A binder for this site on 8-oxo-dGTP diphosphatase from a Rhodospirillaceae bacterium faced mixed chemistry: β-strands and a neighbouring helix, with greasy side chains lying among polar and charged ones.

Target: MNARGDILDCVTFLLVDGDRFLVERRRLDKVVDPGAVSIPGGHLEPGESVEDALHRELAEELGLTTTEPQYFCTLLNPSEELRRLHYYALHNWSGEMQNNEAEELLWLPLDDLQGLDLAVDHVAIGEYLRVVKSF

Starting 93-residue minibinder: MIIYEREADGRFRIRMMVGDFAFSIHREDGGLFAAFSPKDNPNYDKIMEIAAELLKELAEVEKNEDLDEDELFEEFIEIMLSHFERLKKILEE

All structures and binding outcomes here were computed, not measured. A script made each candidate from the best design so far, called the parent.

The first candidate, F33W, changed a strand 4 ring that lay against target N77, A119, V120 and V123. It seemed to diminish predicted affinity sharply. No reliable binding geometry emerged; perhaps the indole was too large for the space.

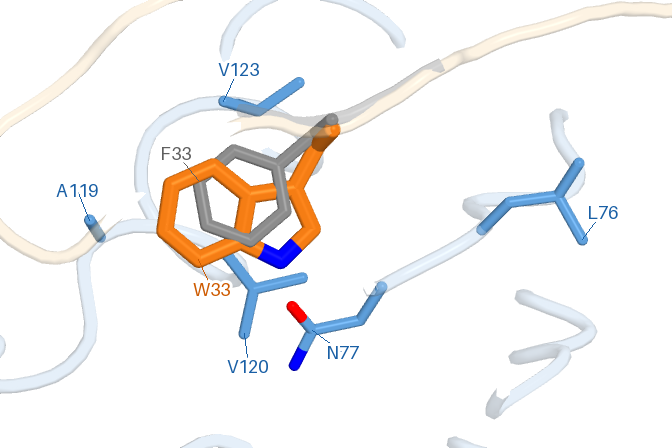
F33W beside target N77, A119, V120 and V123, with the old side chain gray, the new one orange and target residues blue. These views use one predicted model apiece and draw its polar contacts as dashes; the text counts only contacts that most of the models share.

F33N+K56E replaced the same ring and a helix 1 lysine with no lasting target contact. The computed binding call was a heavy loss. The complex was again poorly defined, plausibly because a small amide could not cover a hydrophobic patch, though K56E may have contributed.

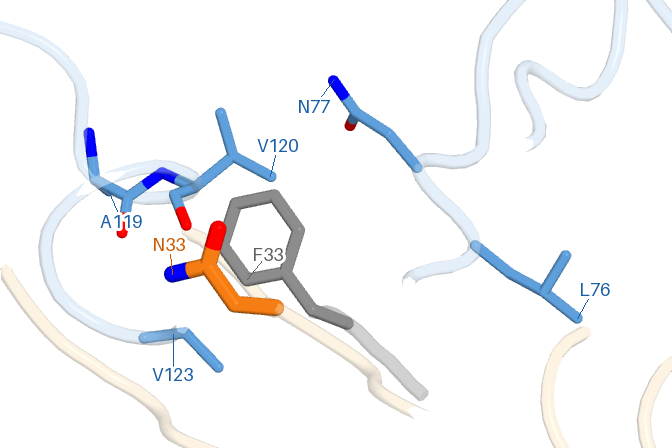
F33N, overlaid on the parent's pose, near target N77, A119, V120 and V123.

A35I+S37M enlarged two strand 4 residues, the alanine touching target L75 and E127 and the serine touching C73. Incorporating them was predicted to reduce affinity greatly. The binder could not be placed with confidence, which suggested crowding along the paired strands.

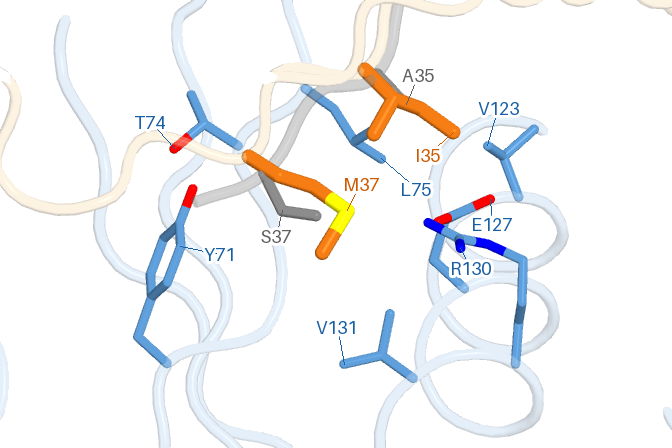
A35I+S37M near target T74, L75, E127 and R130.

R15Q+M48Y changed a strand 2 arginine, salt-bridged to target E127 and resting on R130, and a helix 1 methionine on target L76 and R84. In silico, affinity fell steeply. The tyrosine added target I7 and L82, but the glutamine hardly reached E127, so the lost charge pair may have mattered.

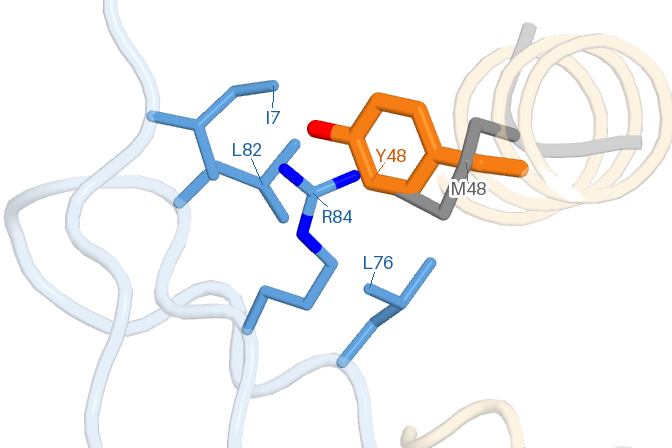
M48Y among target I7, L76, L82 and R84.

K56Y changed the unengaged helix 1 lysine alone. Relative to the parent, it made a better predicted binder and was carried forward. The ring met target M1 and P78 and hydrogen-bonded to the S79 backbone, probably helping by extending the interface.

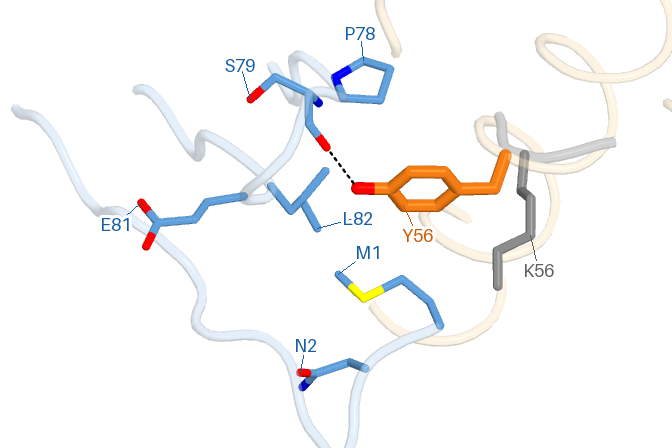
K56Y near target M1, P78, S79 and L82.

F76Y added a hydroxyl to a helix 2 residue that had no stable target contact. It seemed to leave predicted affinity intact and was not kept. The tyrosine likewise stayed clear of the target.

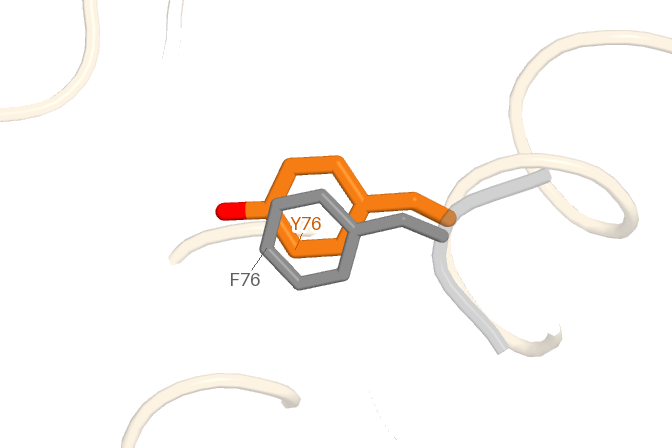
F76Y, with no target residue near enough to draw.

L32V+S37V changed a strand 4 leucine that grazed target L76, N77 and P78, and the serine on target C73. The computed call was a large loss. With no dependable pose, contacts could not explain it.

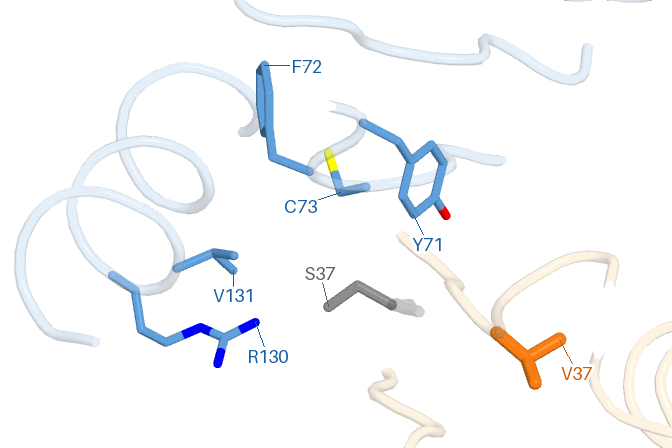
S37V, overlaid on the parent's pose, near target C73, R130 and V131.

A35S+F36V+L55I changed the alanine on target E127, a strand 4 ring on target T74 and L76, and a helix 1 leucine on target L76 and P78. Incorporating them was predicted to boost affinity, and this became the parent. Binder S35 hydrogen-bonded to target E127, V36 kept its backbone bonds without the ring's packing, and I55 retained target P78. Binder Y44 now bonded to target Y71 and T74, and binder L32 to target N77. Better polar pairing may have outweighed lost packing, but no change was isolated.

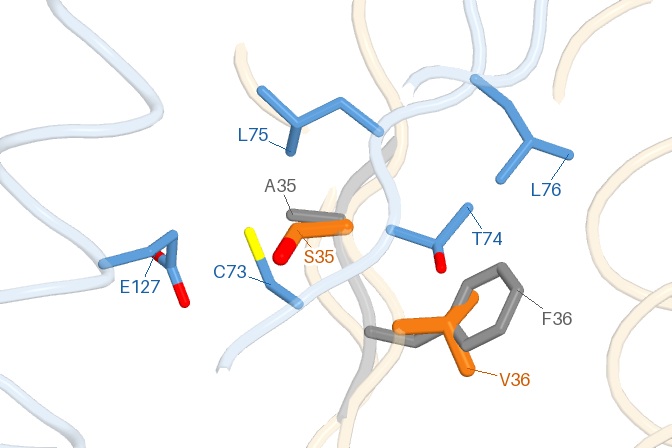
A35S+F36V near target T74, L76 and E127.

K39R+Y44F+M48Y changed a loop lysine contacting target E51, Y71 and Y88, the newly bonded helix 1 tyrosine, and the methionine on target T74 and L76. In silico, affinity dropped greatly. Binder R39 kept only target Y71, F44 disengaged, and Y48 bonded to target T74 but left L76. Losing the lysine's salt bridge and the hydroxyl at 44 were plausible costs.

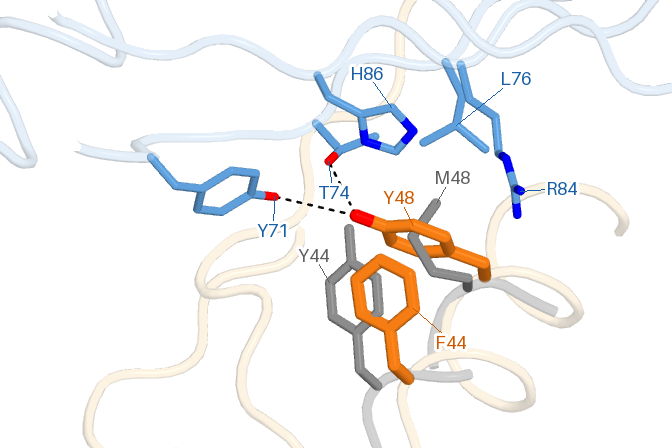
Y44F+M48Y near target Y71, T74, L76 and R84.

Y44R replaced only the tyrosine bonded to target Y71 and T74. It made a poorer predicted binder than the parent. Arginine merely brushed those residues and H86, suggesting that the placement of the phenol mattered.

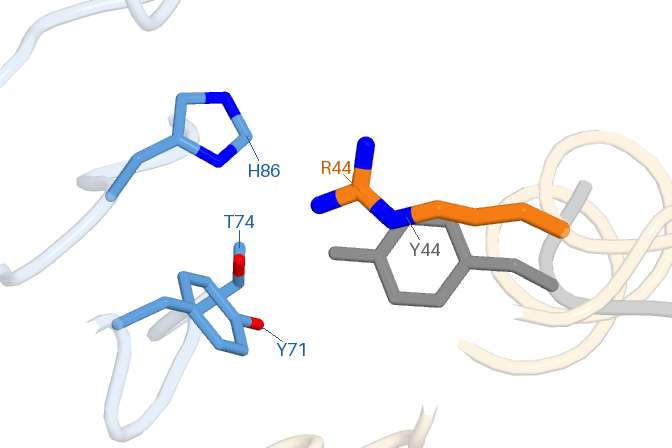
Y44R near target Y71, T74 and H86.

A34L+A59V enlarged a strand 4 alanine, backbone-paired with target L76, and a helix 1 alanine on target P78. The pair seemed to enhance predicted affinity and was kept. The leucine preserved the pairing and added side-chain contact with L76, while the valine stayed on P78. Extra hydrophobic burial was the likely benefit.

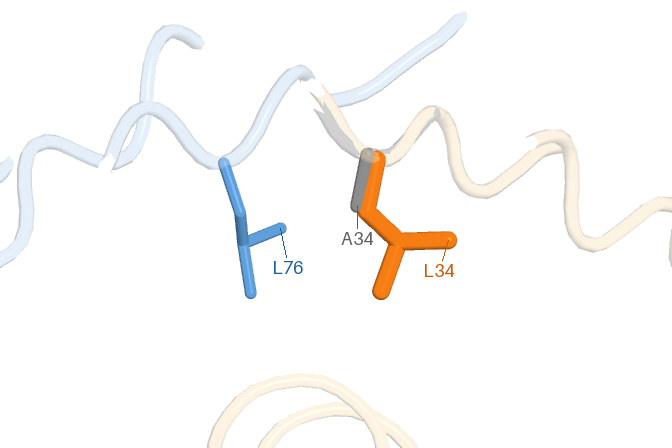
A34L beside target L76.

H26Y+A52V changed a strand 3 histidine on target V123 and a helix 1 alanine that scarcely reached target L76 and L82. The computed call was a gain, giving a new parent. The tyrosine kept V123 and hydrogen-bonded to target E127, the valine met target I7 and L82, and binder R15 regained its salt bridge. Both side chains may have filled gaps.

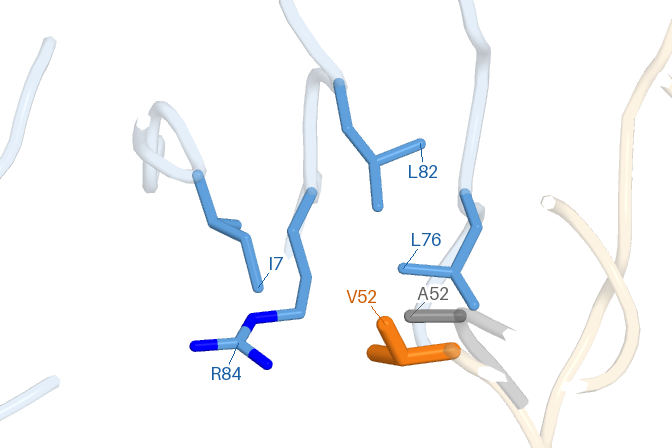
A52V near target I7, L76 and L82.

F33I+S37V+D40A changed the ring on target N77, A119, V120 and V123, the serine now touching target C73 and bonded to R130, and an unengaged loop aspartate. Incorporating them was predicted to reduce affinity severely. The isoleucine traded N77 for target L75, and the valine met target V131 instead of the serine's partners. Losing the ring or the hydroxyl could have been responsible.

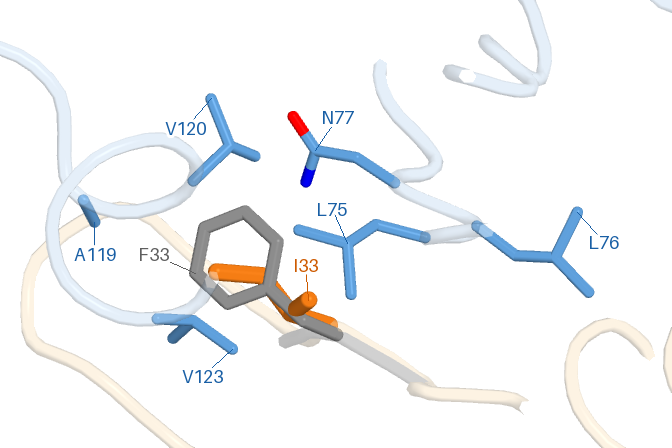
F33I near target L75, N77, A119, V120 and V123.

E28L+S35V+Y44D changed a strand 3 glutamate skimming target V123, the serine bonded to target E127, and the tyrosine bonded to target Y71 and T74. In silico, affinity fell. The leucine remained marginal, the valine contacted target C73, L75 and E127, and the aspartate found no partner. Added packing apparently did not repay the lost hydrogen bonds.

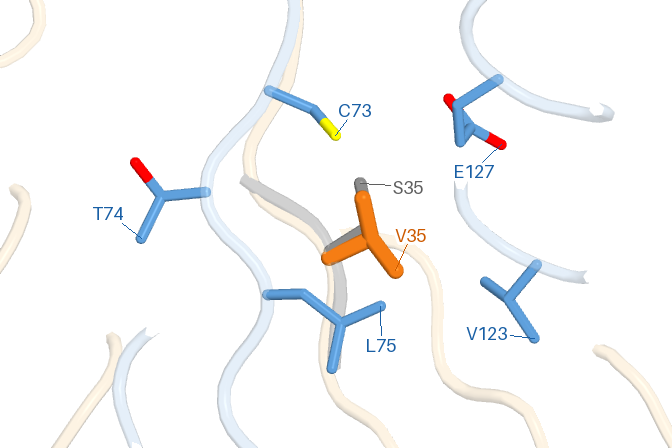
S35V near target C73, L75 and E127.

F33I+P38L changed the ring against the target helix and a loop proline grazing target Y71. It made a poorer predicted binder than the parent. The isoleucine again swapped target N77 for L75 and the leucine gained nothing, consistent with a preference for phenylalanine, though removing proline could also have hurt.

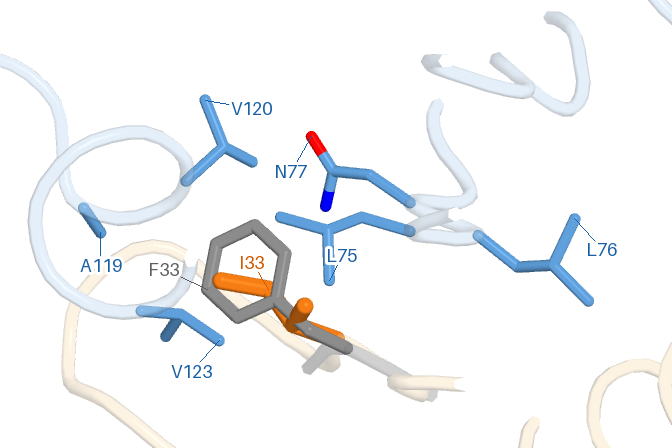
F33I beside target L75, N77 and V123.

A22I+V59I+E60L changed a strand 3 alanine barely reaching target R130, the valine on target P78, and an unengaged helix 1 glutamate. It seemed to diminish predicted affinity greatly. Their own contacts hardly changed, but hydrogen bonds from binder L32 to target N77 and binder S35 to target E127 vanished. Added bulk may have shifted the binder.

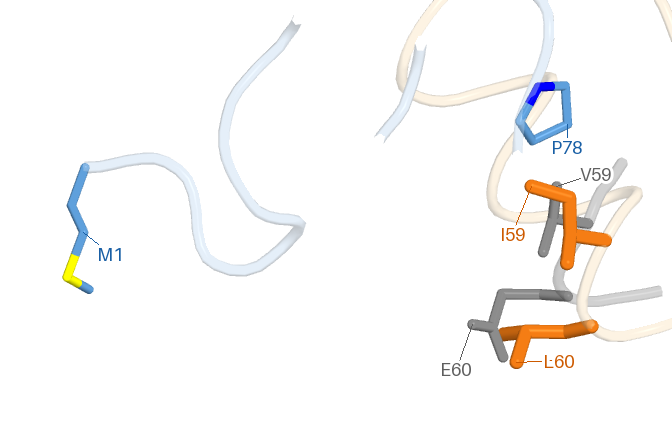
V59I+E60L near target M1 and P78.

S37V+P38L replaced the serine on target C73 and R130 and the proline near target Y71. The computed call was a loss. The valine touched target C73 and V131 but could not bond to R130, a possible cause, while the leucine stayed peripheral.

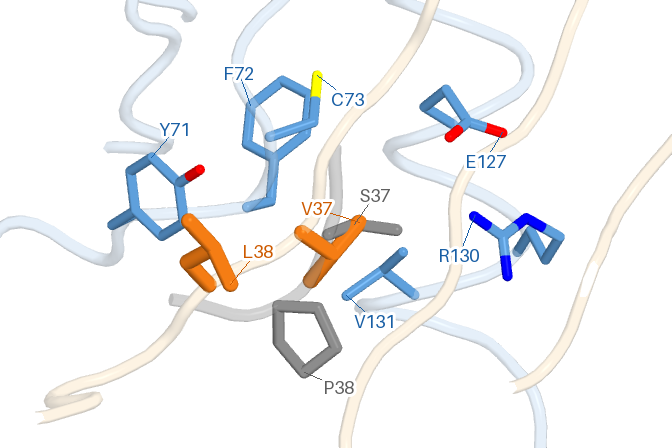
S37V+P38L near target Y71, C73, R130 and V131.

K39G removed a loop side chain resting on target Y71. Incorporating it was predicted to leave affinity about the same, and the parent stayed. Glycine formed a backbone bond with Y71 while binder V36 lost its own, perhaps an even trade.

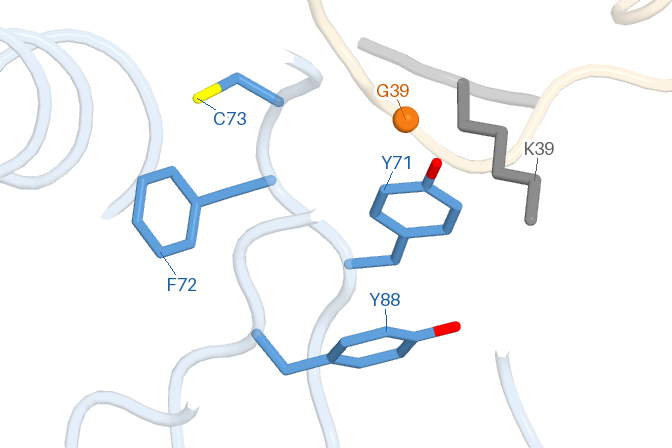
K39G near target Y71, C73 and Y88.

The best design overall carried H26Y+A34L+A35S+F36V+A52V+L55I+K56Y+A59V. It had a confidently modelled interface and was predicted to bind far better than the start.

Final sequence: MIIYEREADGRFRIRMMVGDFAFSIYREDGGLFLSVSPKDNPNYDKIMEIAVELIYELVEVEKNEDLDEDELFEEFIEIMLSHFERLKKILEE

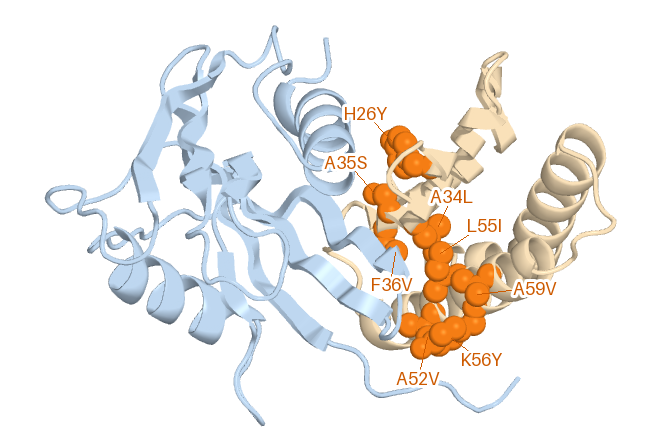
The final complex, with the target pale blue, the binder pale orange and changed side chains as orange spheres.

The predictions favored a binder whose strand 4 paired through positions 34 and 36 with the backbone of target L76 and T74, and whose F33 covered target A119, V120 and V123. Around this core they favored well-placed polar groups: binder R15, Y26 and S35 at target E127, binder S37 at target R130, and binder Y44 at target Y71 and T74. Aliphatic side chains at binder 34, 52, 55 and 59, together with M48 and Y56, suited the patch formed by target I7, L76, P78 and L82. Only K56Y was isolated as a gain; the others arrived in groups.

The predictions argued against replacing binder F33 or Y44, putting a hydrophobic side chain at 37, or placing tyrosine at 48, although the evidence for 37 and 48 came only from combined changes. Overall, they favored added hydrophobic bulk where it filled a gap and left the central hydrogen bonds in place.